Designing a minibinder for integration host factor subunit beta

The target is integration host factor subunit beta, from Bacteria candidate phyla: MNLRKEDIVRDIASETGLSMVETKAVVNAFMSKIIEGIRTGKRIELRGFGVFTSRMRKERVARNPKTGKKLNVPACMVPVFKPSKTLRKTVGSKH

The starting binder is: SEYYLEPIVYDMLDEAERLIEIAEYDAAEEDNEERKKRNKATLKILKEIIDYVYKELKKDEVNFSKLKSIVESIIAILNAILAQ

Modelled complex:
């Protein structure tokens, strides 16, 4: 069972009394702000939920399995979500 | 001879660094000043050990089994911090 964006938009519109058009616009704008924040090196903190940001994944050594030669895999930036303690406790308590 | 462990150690280091960042976020929001200081001090030590492991991985002769055990211990400590 997967919730998709359209399902979430529909539920929000129903709960708030907003139209589907208005709700979809707000949800899309919210997602765009997170994407833009990450792309520009910002930290998007949503208290009680978590933080969207990026981190540097450090360089590593890999080896060619056939020749054993070392390869240097360079560092790169990766997007990350840091869940709040509240969110982690909510998920953990379901077991 | 233990080259199959090399990518495993790197993956575990990446996970440890991810957990460090979550724990730093928790520490910044911690209201108990004594716990905040203790957790920040622990994280500083763990980051130093992580740096040591990265340096050891770049040497010509690497004890991957030893480094794996070190990183396992780091992750266990981090999971304990995050479970508080």
């Amino acid at each position: 069972m997967n919730l998709r964006k359209e399902d979430i938009v529909r539920d929000i519109a129903s709960e708030t009394g907003l139209s589907m058009v208005e709700t979809k616009a707000v949800v899309n704008a919210f997602m765009s702000k997170i994407i833009e924040g990450i792309r520009t090196g910002k930290r998007i903190e949503l208290r009680g939920f978590g933080v969207f940001t990026s981190r540097m994944r450090k360089e590593r050594v890999a080896r060619n399995p056939k020749t054993g030669k070392k390869l240097n895999v360079p560092a790169c930036m990766v997007p990350v979500f840091k869940p709040s303690k509240t969110l982690r406790k909510t998920v953990g308590s379901k077991h | 001879s233990e080259y199959y462990l090399e990518p495993i150690v790197y993956d575990m280091l990446d996970e440890a660094e991810r957990l460090i960042e979550i724990a730093e976020y928790d520490a910044a929001e911690e209201d108990n000043e004594e716990r905040k200081k203790r957790n920040k001090a622990t994280l500083k030590i763990l980051k130093e050990i992580i740096d040591y492991v990265y340096k050891e991985l770049k040497k010509d002769e690497v004890n991957f089994s030893k480094l794996k055990s070190i990183v396992e211990s780091i992750i266990a400590i981090l999971n304990a911090i995050l479970a508080q």

All the structures and binding effects described here are computed, and none is measured.

Design 1. If the binder takes the change E6V, the starting design is predicted to be outperformed. In the binder's first helix, E6 rests against target V61 and forms a salt bridge with target R63. Valine gives up both contacts and packs against R63 instead, while binder Y3 picks up target P65. A nonpolar contact seems to be worth more here than the charge pair. This design becomes the current lead.

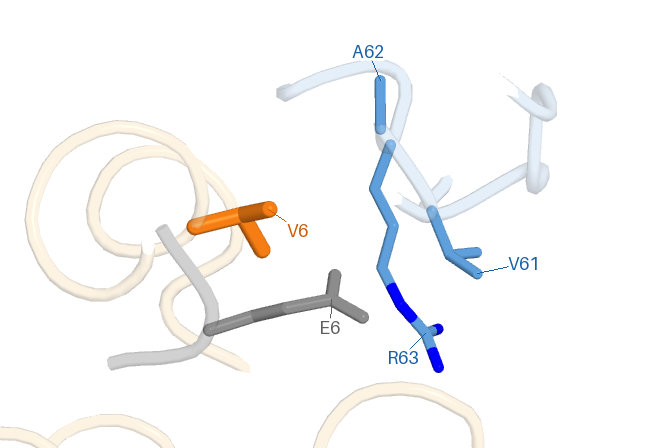
E6V is shown with target V61, A62 and R63, with the old side chain in gray, the new one in orange and target residues in blue. Only one of the repeated predictions is pictured each time, with dashes for its possible hydrogen bonds; a bond that most other predictions lack is treated as absent in the text.

Design 2. A note on Y10K, also in the first helix: it sharply weakens predicted affinity. Binder Y10 lies against target R60 and hydrogen bonds to the backbone of target V61. With lysine, the binder cannot be placed reliably on the target. Losing the ring and bringing a positive charge near an arginine may both contribute. We keep Y10.

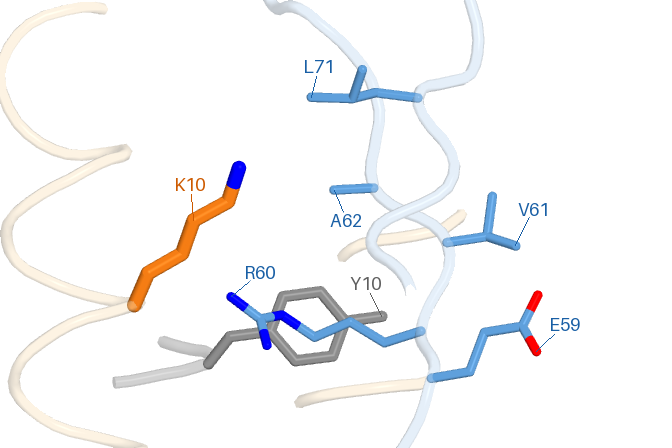
Y10K is shown with target E59, R60, V61, A62 and L71.

Design 3. Let's talk about Y25E, further along the same helix. It helps predicted binding. The tyrosine hydrogen bonds to target E45 and touches target V51. Glutamate keeps the V51 contact, packs against target K82 and forms salt bridges with target R43 and K82. These basic neighbors probably explain why an acid suits the site, even though binder E29 now sits near the like charge of target E45. Y25E joins E6V in the current lead.

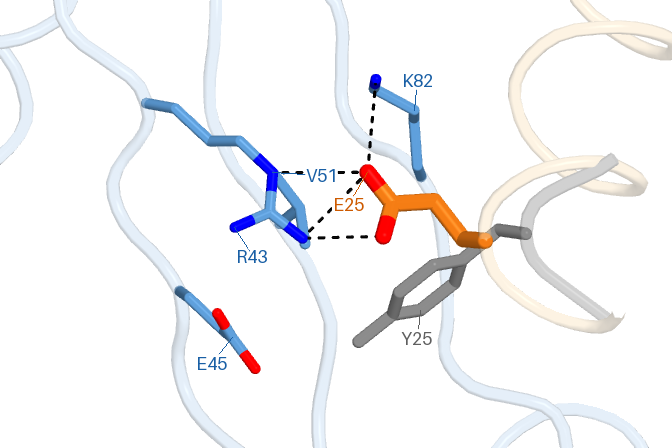
Y25E is shown with target R43, E45, V51 and K82.

Design 4. The predicted outcome of E29K for engagement of the target is a large loss. Binder E29, in the first helix, sits near target E45 but forms a salt bridge with target R47. Lysine could in principle pair with E45, yet no dependable bound arrangement emerges. The attraction to R47 apparently matters more than the repulsion from E45, and E29 stays.

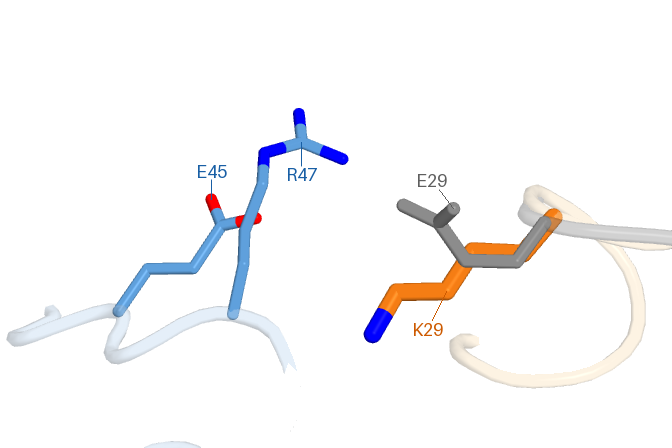
E29K is overlaid on the earlier design's pose, beside target E45 and R47.

Design 5. If Y10E goes ahead, the current lead is expected to remain by far the better binder. Like tyrosine, glutamate touches target R60 and hydrogen bonds to the backbone of target V61, but it no longer packs against V61. Binder D14 also loses its salt bridge to R60, and new contacts from binder E17 and D51 to target K58 do not compensate. With either charge faring badly at position 10, the neutral ring's packing looks important.

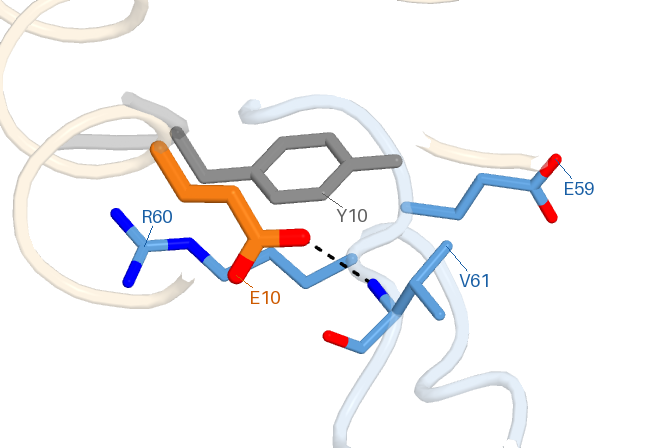
Y10E is shown with target E59, R60 and V61.

Design 6. A note on E21D, in the first helix: it leaves predicted affinity about where it is. Binder E21 lies against target R55 and K82, with a salt bridge to K82. The shorter aspartate still touches K82 but pairs with R55, and binder D51 gains a bridge to target K58. One basic partner seems to serve as well as the other. The current lead keeps E21.

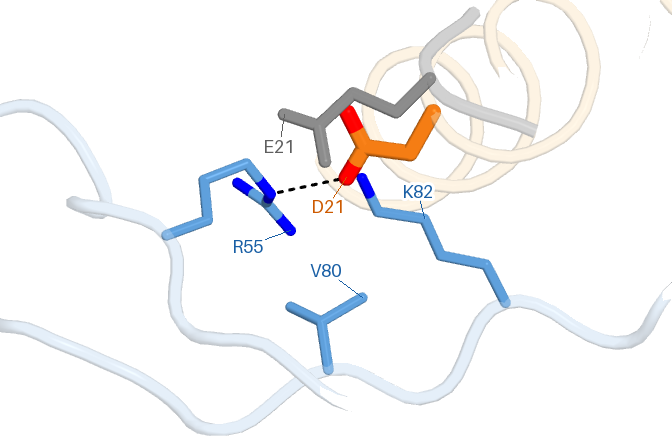
E21D is shown with target R55, V80 and K82.

Design 7. Let's talk about V6H. It hurts modelled binding. In the current lead, binder V6 rests on target A62, whereas histidine finds no lasting contact. A salt bridge appears between binder D51 and target K58 without making up the difference. Like the original glutamate, histidine may be too polar for this spot, and valine stays.

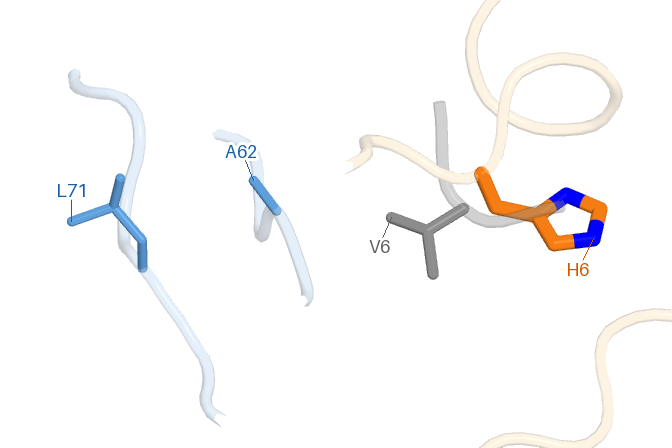
V6H is shown with target A62 and L71.

Design 8. The computed outcome of V6I for engagement of the target is essentially no difference. Isoleucine leans on target R63 in place of A62, and binder Y3 loses touch with target P65. Position 6 appears to accept either branched, nonpolar side chain. The current lead continues with valine.

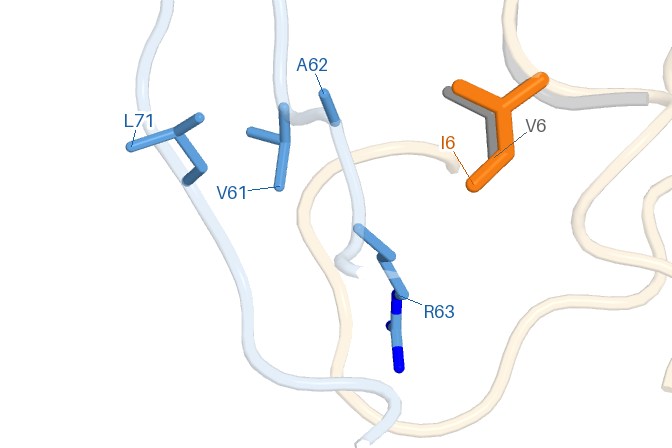
V6I is shown with target V61, A62, R63 and L71.

Design 9. If we make Y10T, the current lead is predicted to stay the better binder. Threonine still touches target R60 but loses both the packing and the hydrogen bond at target V61. Salt bridges also vanish from binder D11 and D14 to R60 and from binder E17 to target R55, although binder D51 and K59 gain contacts with target K58 and K70, respectively. A small side chain probably cannot span the surface that tyrosine covers, so Y10 remains.

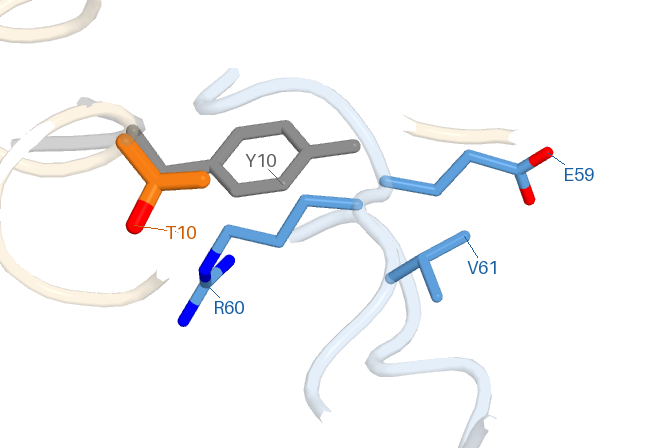
Y10T is shown with target E59, R60 and V61.

Design 10. A note on E25K: it greatly weakens computed affinity. Binder E25 pairs with target R43 and K82, and once its charge is reversed, the binder's position on the target becomes uncertain. Repulsion from those residues is the likely cause, which fits the order at this site: glutamate, then tyrosine, then lysine. We keep E25.

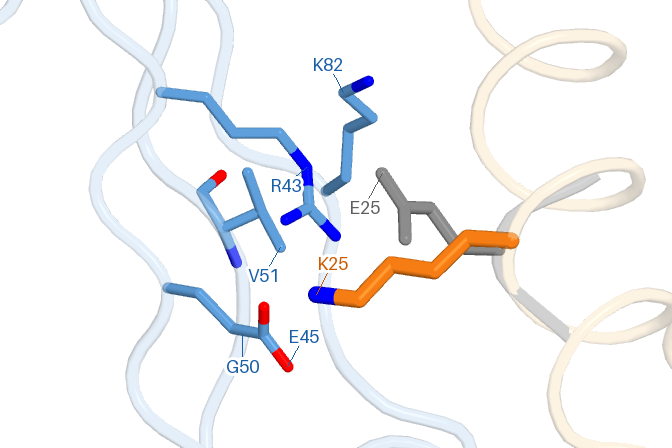
E25K is overlaid on the earlier design's pose, beside target R43, E45, G50, V51 and K82.

Design 11. Let's talk about E17I, in the middle of the first helix. It helps predicted binding. Binder E17 forms salt bridges with target R55 and K58, and isoleucine trades them for packing against R55. Binder D51 takes over the pairing with K58, and binder Y3 reaches target T67, while binder D11 and D14 lose contacts with target R60 and R57, respectively. Arginine has a nonpolar stem, and covering it may be worth more than the lost charge pairs. E17I is carried into the current lead.

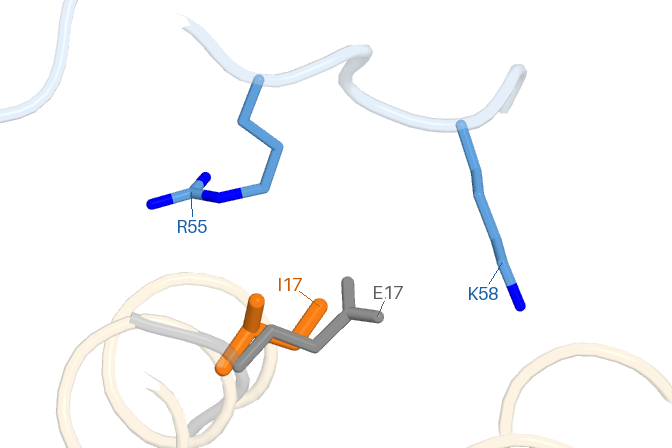
E17I is shown with target R55 and K58.

Design 12. The outcome of E29K, now made alongside I17, is again a large loss in predicted engagement. The change removes the acid that pairs with target R47, and once more there is no trustworthy model of the complex. The gain at binder position 17 evidently does not offset this charge reversal, so E29 stays.

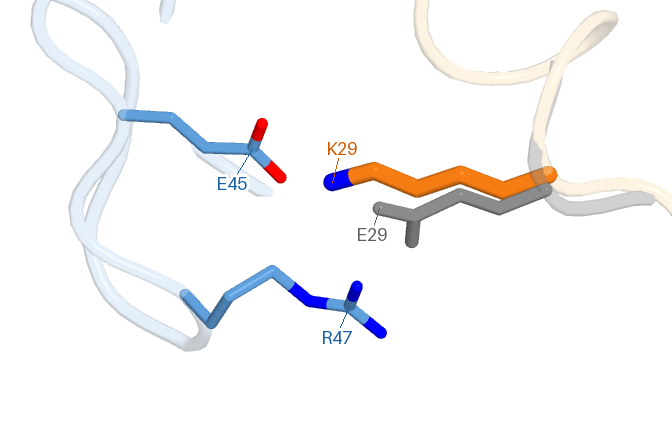
E29K is overlaid on the earlier design's pose, with target E45 and R47 drawn.

Design 13. If K37A goes ahead in the second helix, the current lead is expected to be the better binder. Neither side chain makes a stable contact with the target. Elsewhere, binder Y3 shifts from target T67 and G68 to A62 and N64, and binder V6 moves from target R63 to A62. The contacts at position 37 do not explain the loss. We keep the lysine.

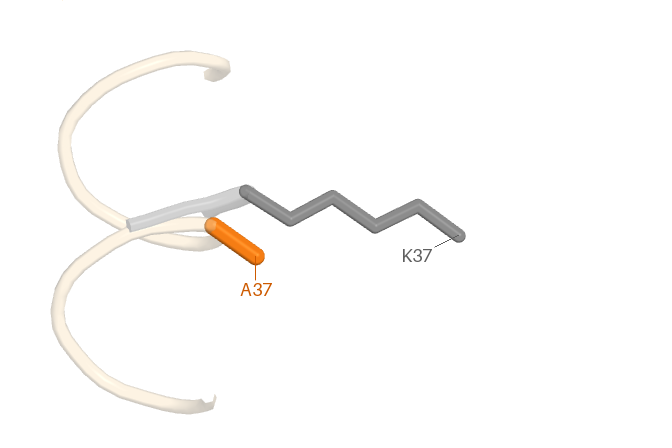
K37A is shown with no target residue close enough to draw.

Design 14. A note on D26S, back in the first helix: it severely weakens predicted affinity. Binder D26 forms a salt bridge with target R88, which a neutral serine cannot reproduce, and the variant has no convincing placement on the target. This suggests that the charge pair anchors this part of the helix. D26 stays.

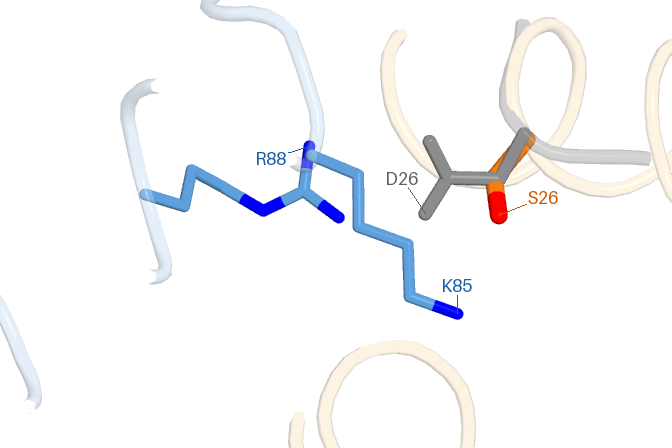
D26S is overlaid on the earlier design's pose, beside target K85 and R88.

Design 15. Let's talk about D51Y, in the second helix. It hurts modelled binding. Binder D51 pairs with target K58, while tyrosine holds no persistent contact. Binder Y3 and V6 also shift as they do with K37A. The lost salt bridge is a plausible cause, though that shift may contribute. The current lead keeps D51.

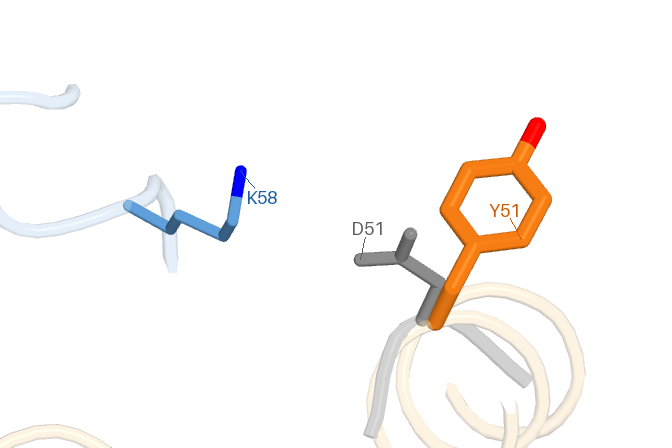
D51Y is shown with target K58.

Design 16. The predicted outcome of Q84D, at the binder's C terminus, is about the same engagement of the target. Glutamine and aspartate both only graze target K85, so the added charge is probably too peripheral to matter. The change is not kept.

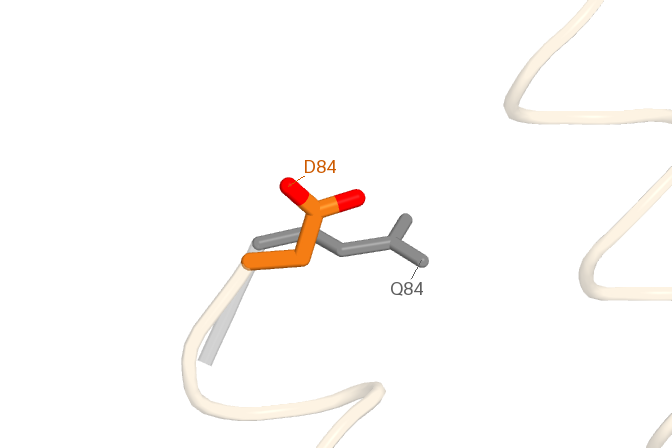
Q84D is shown without any target residue near enough to draw.

The best design overall is design 11, which carries E6V, Y25E and E17I and is predicted to bind far better than the start.

Its sequence is: SEYYLVPIVYDMLDEAIRLIEIAEEDAAEEDNEERKKRNKATLKILKEIIDYVYKELKKDEVNFSKLKSIVESIIAILNAILAQ

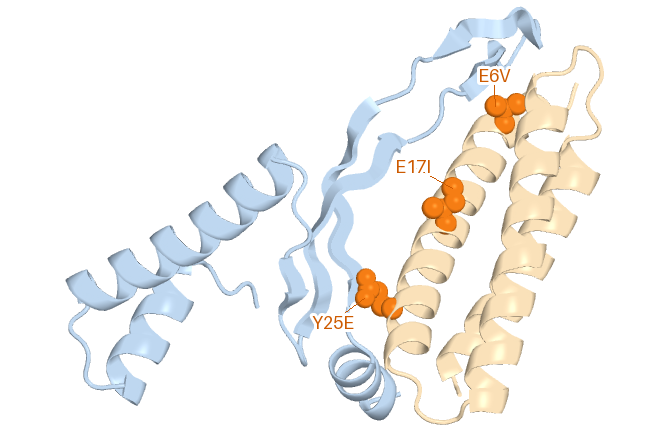
The whole final complex is shown with the target in pale blue, the binder in pale orange and the side chains that differ from the start as orange spheres.

So what does this target want? The predictions favor an interface carried mainly by the binder's first helix, with acids along its later turns: E25 for target R43 and K82, D26 for target R88, and E29 for target R47. Either glutamate or aspartate serves at position 21, and D51 adds a partner for target K58 from the second helix.

Earlier in the first helix, the predictions favor packing: valine or isoleucine at position 6 near target A62 and R63, tyrosine at 10 against target R60 and V61, and isoleucine at 17 against target R55. Glutamate does worse at all three, so a nearby arginine is not reason enough to place an acid. The predictions also argue against lysine at binder positions 10, 25 and 29, histidine at 6, threonine at 10, removing the acid at 26 or 51, and alanine at 37, even though K37 has no steady contact with the target.